Contact chemistry at the binding site of a DUF2190 family protein, explored by sequential edits to a 65-residue minibinder

The target is a DUF2190 family protein; the sequence shown may be one domain of it. Target sequence: MAKNQRYTHNRHISLTAPAGGAVSGNPYKIGQYVGVAQTSAAAGEKFTLWLDGSYDLTVTGTLTEGQAVYITGANALTATATGNYPFGVANAAKGTGSGVVEVAPFGKITNTAAL

The site on this target is built mostly from strands, with loops at its edges. Its strand residues include His12, Ser14, Gly25, Val36, Ala37, Glu45, Lys46, Phe47, Thr48, Trp50, Tyr55 and Asp56, and its loops contribute Tyr7, His9, Arg11, Ser24, Gln38, Thr39, Ser40, Ala41 and Ser54. The surface is therefore mixed: an aromatic and aliphatic area around Trp50, Tyr55, Val36 and Ala37, a polar stretch from Gln38 to Ser40, and charged residues at Arg11, Glu45 and Lys46.

The binder is a helical minibinder. Starting sequence: IKRFFYRYFPPKTVKQIYDVIDFGKKNNVTVYDAYRVVLDVLRDHGYKVKKIRKQIYIEIKRELL

Modelled complex:
């Protein structure tokens, strides 16, 4: 077992809230982290982002089970890849328009630029 | 009444602690994970809580159950 391990898992991380703050239950991208806010905080204050699990989140666009979900620069979830960042996968199908669907965030992404 | 956390910490800090508890109830977060996040909240707010860690765990367990 590695002697330099701090925690056995990294399901959550304390991060600085973005401009506009963070609201508990909402999705966020903070640098290479994507997840759902567990706590609320004003911009520049610390909040906890949850990086795994699945959440009932509002997504715009048609989704099939297992389809990739993307996050915009305004932290809105969308089925549209172009111009957005990877966020996670849809655990169920959803029809057209804006609606709630179970989404599993990736937690950490490699993309440094929008698609 | 949820008096333990209010006895030790100001309302802004307690608000985030109850964000953690409410999230845990809704999403079936383990007592241990909720406890770890509460410790992060307290560290971020500048509190050193080594002497009451066990009581914090007990109160979080009570709230989640």
């Amino acid at each position: 077992m590695a002697k330099n391990q701090r925690y056995t898992h990294n399901r959550h991380i304390s991060l600085t809230a973005p401009a506009g703050g963070a609201v508990s239950g909402n999705p966020y991208k903070i640098g290479q982290y994507v997840g759902v806010a567990q706590t609320s905080a004003a911009a520049g204050e610390k909040f906890t982002l949850w990086l795994d699990g699945s959440y009932d989140l509002t997504v715009t666009g048609t989704l099939t089970e297992g389809q990739a979900v993307y996050i915009t620069g305004a932290n809105a979830l969308t089925a549209t890849a172009t111009g957005n960042y990877p966020f996670g996968v849809a655990n169920a199908a959803k029809g057209t328009g804006s609606g709630v669907v179970e989404v599993a965030p990736f937690g950490k992404i490699t993309n440094t630029a929008a698609l | 009444i949820k008096r333990f956390f209010y006895r030790y910490f100001p309302p802004k800090t307690v608000k985030q602690i109850y964000d953690v508890i409410d999230f845990g109830k809704k999403n079936n977060v383990t007592v241990y994970d909720a406890y770890r996040v509460v410790l992060d909240v307290l560290r971020d707010h500048g509190y050193k809580v080594k002497k009451i860690r066990k009581q914090i765990y007990i109160e979080i367990k009570r709230e989640l159950l």

Structures and outcomes alike are computed, not measured: the effect of each edit is inferred from a predicted model of the complex. In each trial, edits are made to the best design so far, called the parent sequence, and are carried forward only if the result is predicted to improve on it.

In the starting model, helix 2 of the binder supplies Lys12, Gln16, Asp19, Val20 and Phe23, and helix 3 supplies Asp33, Arg36, Val37 and Asp44. Val29, in the loop between these helices, rests against target Trp50. Binder Val37 lies against target His12, Gln38 and Thr48, while binder Arg43 sits near target Arg6, a pairing of like charges.

Trial 1 combines Q16H, R36Y and D40L. These edits within the binding region of the binder are predicted to disfavor binding to the target, and the parent sequence is kept. In the parent, binder Gln16 on helix 2 lies against target Thr39, and its side chain hydrogen-bonds to the backbone of Ser40 and Lys46. Binder Arg36 on helix 3 rests on target Tyr7 and His12, which Asp40 only grazes. The model of the variant does not settle into a reliable pose, so the new side chains have no contacts that can be read. One plausible reason for the loss is that histidine, differently shaped from glutamine, does not replace both hydrogen bonds, but the three edits cannot be separated.

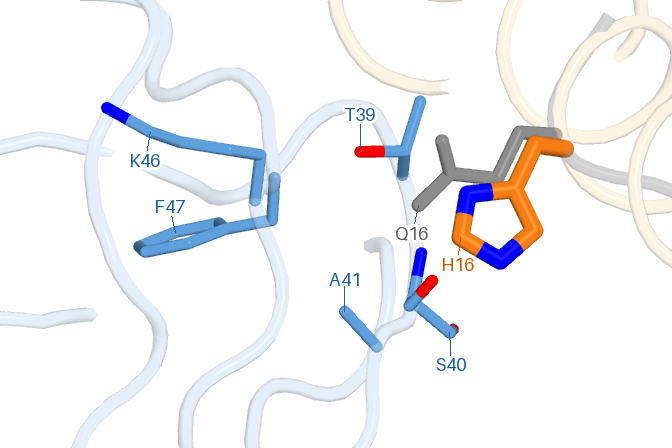
Close-up of Q16H, with the old side chain in gray, the new one in orange and target residues, including Thr39, Ser40 and Lys46, in blue. Here and below, any dashes link polar atoms that lie close in one sampled model; some don't hold up in repeat predictions, and the text doesn't count them.

Trial 2 combines K12D, D40Y and D44K. With these edits, the affinity of the binder for the target is predicted to fall, and the parent sequence is unchanged. Binder Lys12, on helix 2, forms a salt bridge with target Glu45. On helix 3, binder Asp44 hydrogen-bonds to target Ser14 and lies against Lys46, while Asp40 has only marginal contact. The variant's placement is too uncertain to show what replaces these contacts. Charge offers a likely explanation: K12D sets acid near acid, and D44K sets lysine near lysine. How much each edit contributes is unknown.

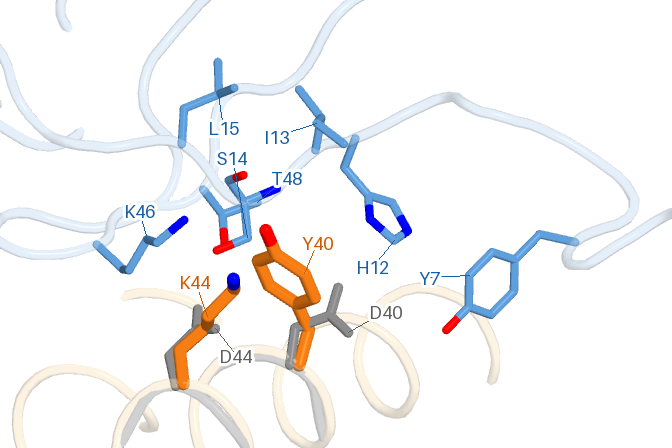
Close-up of D40Y and D44K, laid onto the pose of the earlier design, with target residues including Tyr7, His12, Ser14 and Lys46.

Trial 3 combines D19N and F23Y, both on helix 2. Against the parent sequence, the pair is predicted to be weaker and is not carried forward. Binder Asp19 touches target Thr39, and its side chain hydrogen-bonds to the backbone of Ser40. Binder Phe23 lies against target Gln38, Trp50 and Tyr55. Both edits are small, one removing a charge and the other adding a hydroxyl to an aromatic ring, and the modelled complex gives no dependable contacts for either. The added polarity may suit the aromatic surroundings of Phe23 poorly, though the contacts do not show which edit matters.

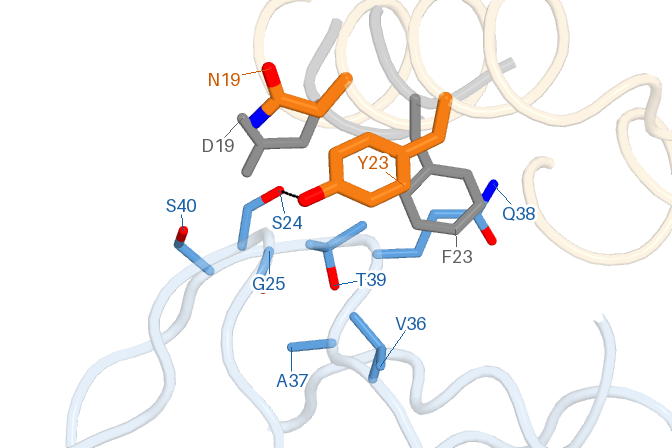
Close-up of D19N and F23Y, with target residues including Val36, Ala37, Gln38, Thr39 and Ser40.

Trial 4 is the single edit Q16M. If Q16M is applied to the binder, binding is predicted to go down, so Gln16 stays. Here the position is tested alone. Methionine is similar in length to glutamine but lacks its amide group, so it is poorly equipped to replace the hydrogen bonds to the backbone of target Ser40 and Lys46. That loss of polarity is the likely reason, although the variant's own pose is not trustworthy enough to confirm it.

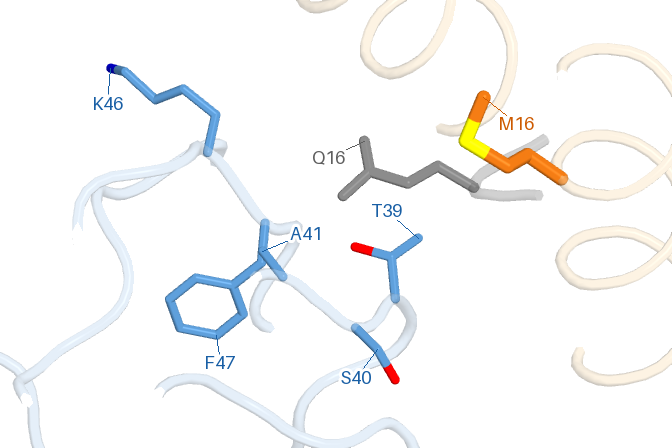
Close-up of Q16M, with target residues including Thr39, Ser40 and Lys46.

Trial 5 is the single edit N27Y, near the end of helix 2. In our computational screen, N27Y was predicted to strengthen binding by a large margin, and it becomes part of the parent sequence. Asn27 has no lasting contact with the target, whereas Tyr27 lies against target Tyr55. Binder Phe23 also gains contact with target Ala37, while binder Arg36 loses its contacts with Tyr7 and His12 in this model. The gain probably comes from placing a large aromatic side chain beside an aromatic target residue where there was previously no contact.

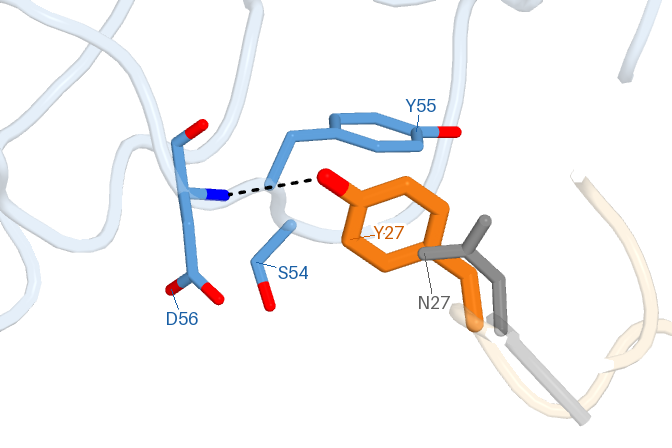
Close-up of N27Y, with target residues Ser54, Tyr55 and Asp56.

Trial 6 combines D19E on helix 2 and V29I in the following loop. These edits are predicted to favor binding to the target, and both are carried forward. Glu19 keeps the contact with target Thr39 and the side-chain hydrogen bond to the backbone of Ser40, then adds contacts with Ser24 and Ser40 and a hydrogen bond to Ser40 itself. Ile29 still rests on target Trp50, as valine did. Elsewhere, the backbone of binder Val20 now hydrogen-bonds to target Gln38, and binder Phe23 reaches Val36. Glutamate's extra length probably helps it touch more of the polar loop, but the benefit cannot be divided between the two edits.

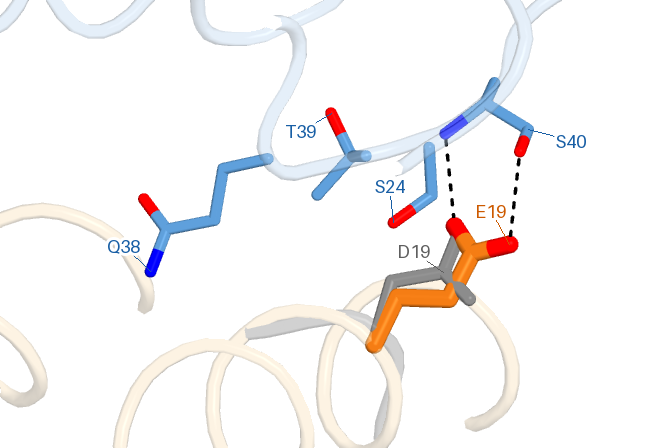
Close-up of D19E, with target residues Ser24, Gln38, Thr39 and Ser40.

Trial 7 is the single edit E19N. With E19N, the affinity of the binder for the target is predicted to fall sharply, and Glu19 is retained. In the parent, Glu19 touches target Ser24, Thr39 and Ser40 and hydrogen-bonds to both the backbone and side chain of Ser40. Asparagine is shorter and uncharged, so it probably cannot sustain this set of contacts. The model places the variant too loosely to show what remains, but with only one edit made, the predicted loss belongs to position 19.

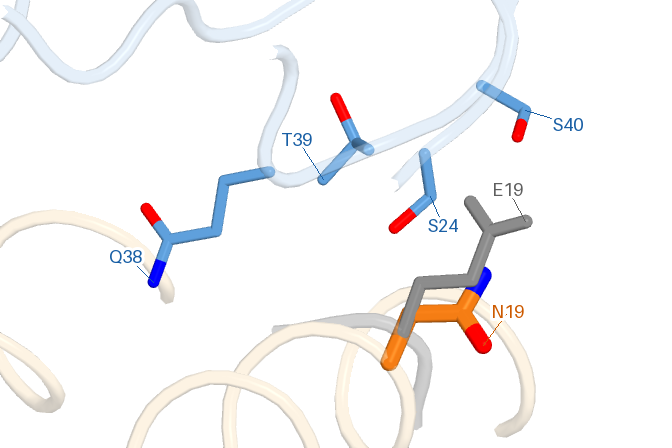
Close-up of E19N, with target residues Ser24, Gln38, Thr39 and Ser40.

Trial 8 combines E19L, V41N and D44T. Against the parent sequence, the combination is predicted to be much weaker, and none of it is kept. Leucine at position 19 replaces the side chain that hydrogen-bonds to target Ser40. Binder Val41, on helix 3, makes only slight contact with target Thr39, while binder Asp44 hydrogen-bonds to target Ser14 and lies against Lys46. No firm contacts emerge for the variant. A nonpolar side chain facing the polar Thr39 and Ser40 is a reasonable suspect, but the other edits may contribute.

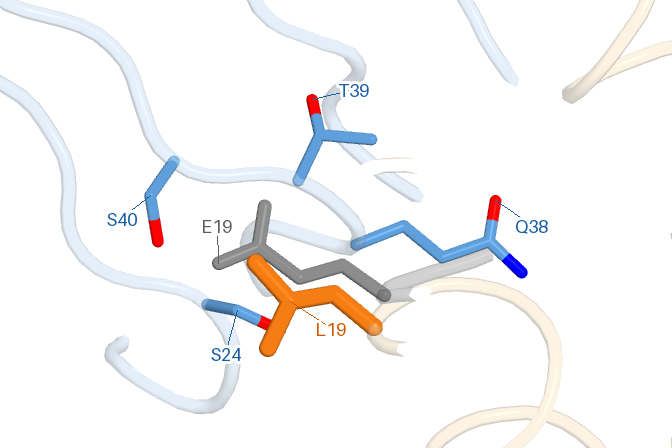
Close-up of E19L, with target residues Ser24, Gln38, Thr39 and Ser40.

Trial 9 combines V20L and F23V on helix 2. If both are applied to the binder, binding is predicted to go down steeply, and the parent sequence stands. Binder Val20 touches target Gln38 and hydrogen-bonds to it through its backbone. Binder Phe23 has wider contacts, with target Val36, Ala37, Gln38, Trp50 and Tyr55. Valine is much smaller than phenylalanine and has no aromatic ring, so it probably fills this area less well. The variant's pose is unsettled, and the share due to V20L remains open.

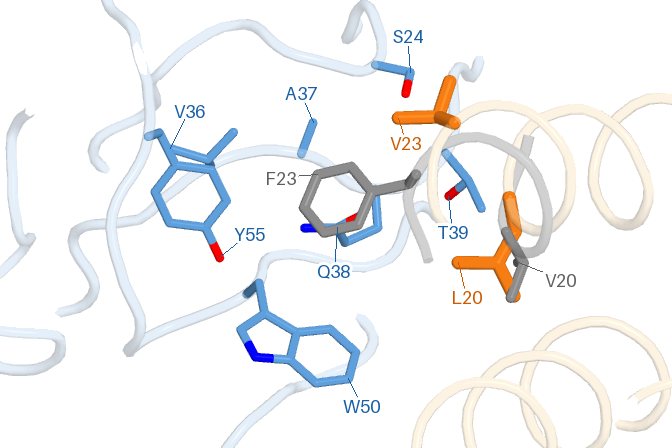
Close-up of V20L and F23V, with target residues including Val36, Ala37, Gln38, Trp50 and Tyr55.

Trial 10 combines Q16L, Y27H and D44V. In our computational screen, this set was predicted to weaken binding by a large margin, and it is set aside. The edits affect three established contacts: Gln16 with target Thr39, Ser40 and Lys46; Tyr27 with Tyr55; and Asp44 with Ser14 and Lys46. Leucine and valine cannot make side-chain hydrogen bonds, which may account for part of the loss. Histidine is also smaller than tyrosine. With no reliable model of the new contacts, the three effects cannot be told apart.

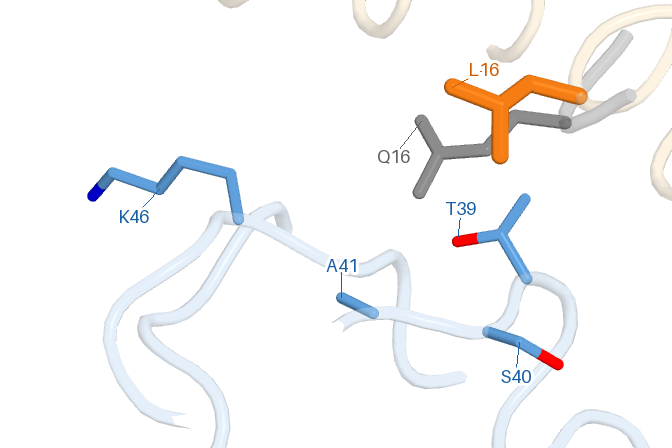
Close-up of Q16L, with target residues Thr39, Ser40, Ala41 and Lys46.

Trial 11 combines E19N and Y27V. These edits are predicted to disfavor binding to the target strongly, and the parent sequence is unchanged. E19N alone already carries a large predicted loss, so its reappearance could account for much of this result. Y27V also replaces the aromatic side chain that lies against target Tyr55 with a smaller aliphatic one. Whether that adds to the damage cannot be judged, since the predicted complex again lacks a clear arrangement.

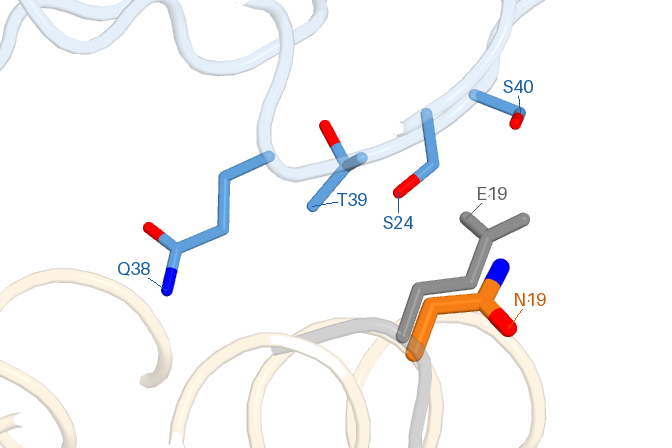
Close-up of E19N, with target residues Ser24, Gln38, Thr39 and Ser40.

Trial 12 is the single edit R3A, in a loop near the start of the binder. With R3A, the predicted affinity of the binder for the target stays about where it was, and the parent sequence keeps Arg3. Neither arginine nor alanine has a lasting contact with the target. The simplest reading is that this side chain lies outside the working interface, so removing its size and charge changes little.

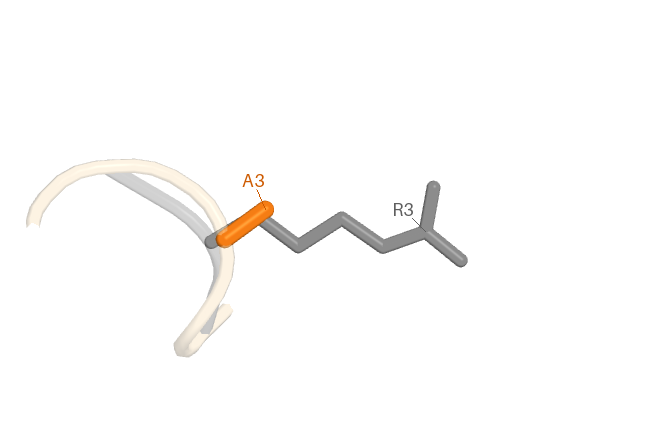
Close-up of R3A, where no target residue is close enough to be drawn.

Trial 13 combines V20T and G24S on helix 2 with D44N on helix 3. Against the parent sequence, the combination is predicted to be stronger, and all three edits are carried forward. Thr20 keeps both the contact with target Gln38 and the backbone hydrogen bond to it. Binder Ser24 forms a hydrogen bond to the same glutamine, where glycine had no steady contact. Asn44 preserves the hydrogen bond to target Ser14 and the contact with Lys46. The new polar contact from binder Ser24 is the clearest visible gain, but the trial does not isolate it.

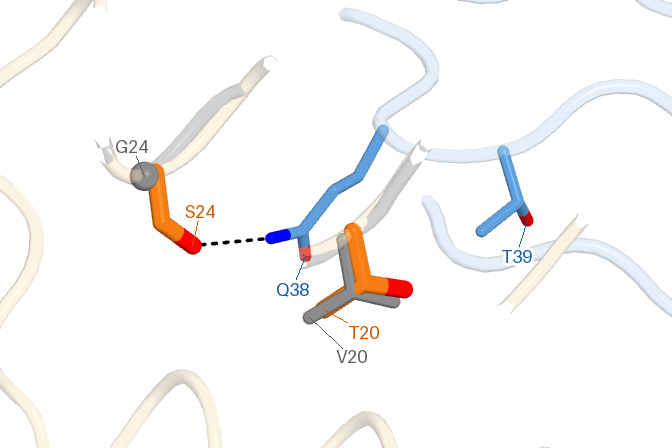
Close-up of V20T and G24S, with target residues Gln38 and Thr39.

Trial 14 is the single edit F23S. If F23S is applied to the binder, binding is predicted to go down steeply, and Phe23 remains. Phenylalanine touches target Val36, Ala37, Gln38, Trp50 and Tyr55; serine retains only a hydrogen bond to Gln38. Binder Tyr27 also loses a hydrogen bond to the backbone of target Asp56, and binder Val37 loses contact with Gln38. The likely cause is the loss of a large aromatic side chain from a largely nonpolar area, which one hydrogen bond does not offset.

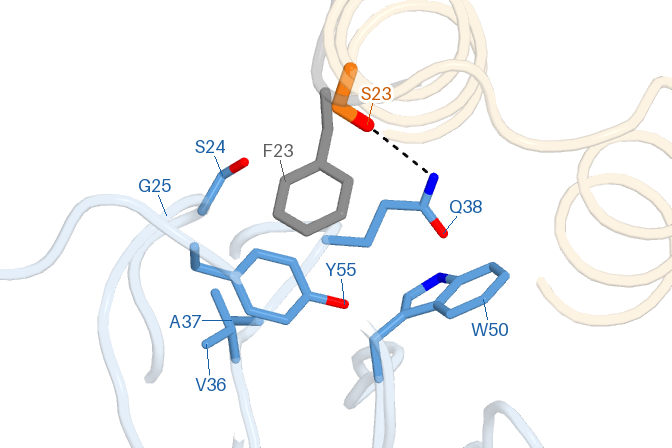
Close-up of F23S, with target residues including Val36, Ala37, Gln38, Trp50 and Tyr55.

Trial 15 combines I21F, T30S and R36E. In our computational screen, this combination was predicted to weaken binding by a large margin, and the parent sequence is kept. Binder Ile21 on helix 2 and Thr30 in the loop have no steady target contact. Binder Arg36, on helix 3, again rests on target Tyr7 and His12 in the parent. R36E reverses the charge there and may disturb that contact, but I21F and T30S could also act indirectly, and the uncertain pose does not settle the matter.

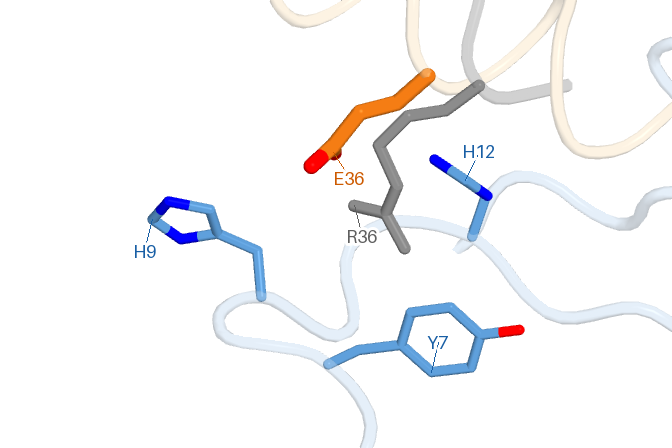
Close-up of R36E, with target residues Tyr7, His9 and His12.

Trial 16 combines D33M on helix 3 and I58R on helix 4. These edits are predicted to disfavor binding to the target, and neither is adopted. Binder Asp33 forms a salt bridge with target Arg11 and lies against Trp50. Met33 keeps the Trp50 contact but, being uncharged, loses the salt bridge. Position 58 has no steady target contact before or after the edit. The lost charge pairing is the most visible reason for the decline, although an indirect effect of I58R is not excluded.

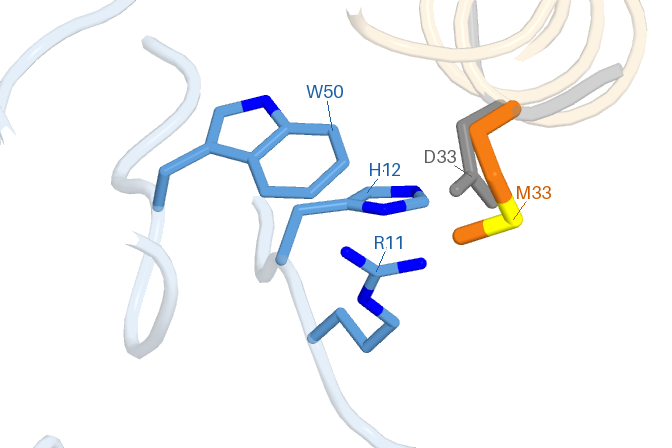
Close-up of D33M, with target residues Arg11, His12 and Trp50.

The best design overall is the one reached in trial 13. It differs from the starting sequence by D19E, V20T, G24S, N27Y, V29I and D44N, and its binding is predicted to be far stronger than that of the start. Final sequence: IKRFFYRYFPPKTVKQIYETIDFSKKYNITVYDAYRVVLDVLRNHGYKVKKIRKQIYIEIKRELL

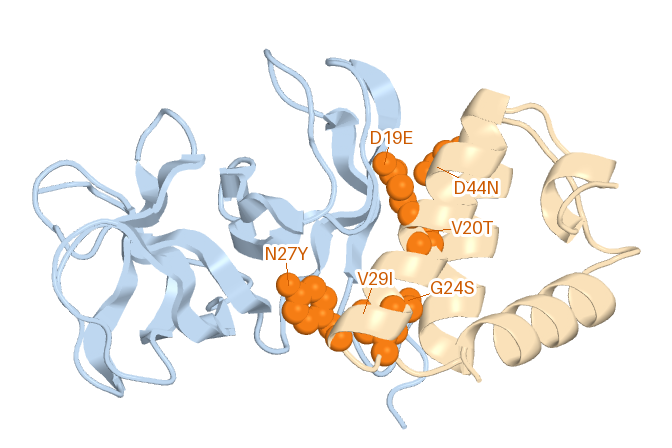
The whole final complex, with the target in pale blue, the binder in pale orange and the side chains that differ from the start shown as orange spheres.

Taken together, the predictions favor a binder that matches the mixed character of this target. At the nonpolar area, they favor a large aromatic side chain at position 23, against target Val36, Ala37, Trp50 and Tyr55; serine alone is predicted to be very costly, and tyrosine and valine appear only in weaker combinations. Tyrosine at position 27, beside target Tyr55, brings a large predicted gain over asparagine. At position 29, valine and isoleucine both rest on Trp50, and the advantage of isoleucine is not isolated.

Along the polar stretch, the predictions favor side chains that can hydrogen-bond. Glutamine suits position 16, where methionine alone is predicted to be weaker. Glutamate suits position 19, where asparagine alone is predicted to be much weaker. Threonine at position 20 and serine at position 24 accompany a predicted improvement near target Gln38, but they arrive together with D44N.

Around these areas, the modelled interface pairs Lys12 with target Glu45 and Asp33 with target Arg11, and places Arg36 against Tyr7 and His12. Edits that remove or reverse these charges occur only in weaker combinations, so keeping them is a cautious preference. At position 44, aspartate and asparagine both hold target Ser14, while lysine, threonine and valine appear only in losing sets. The edits to avoid first are those that shrink the aromatic side chain at position 23 or remove the hydrogen-bonding groups facing Thr39 and Ser40. Position 3, by contrast, appears free to vary, at least to alanine.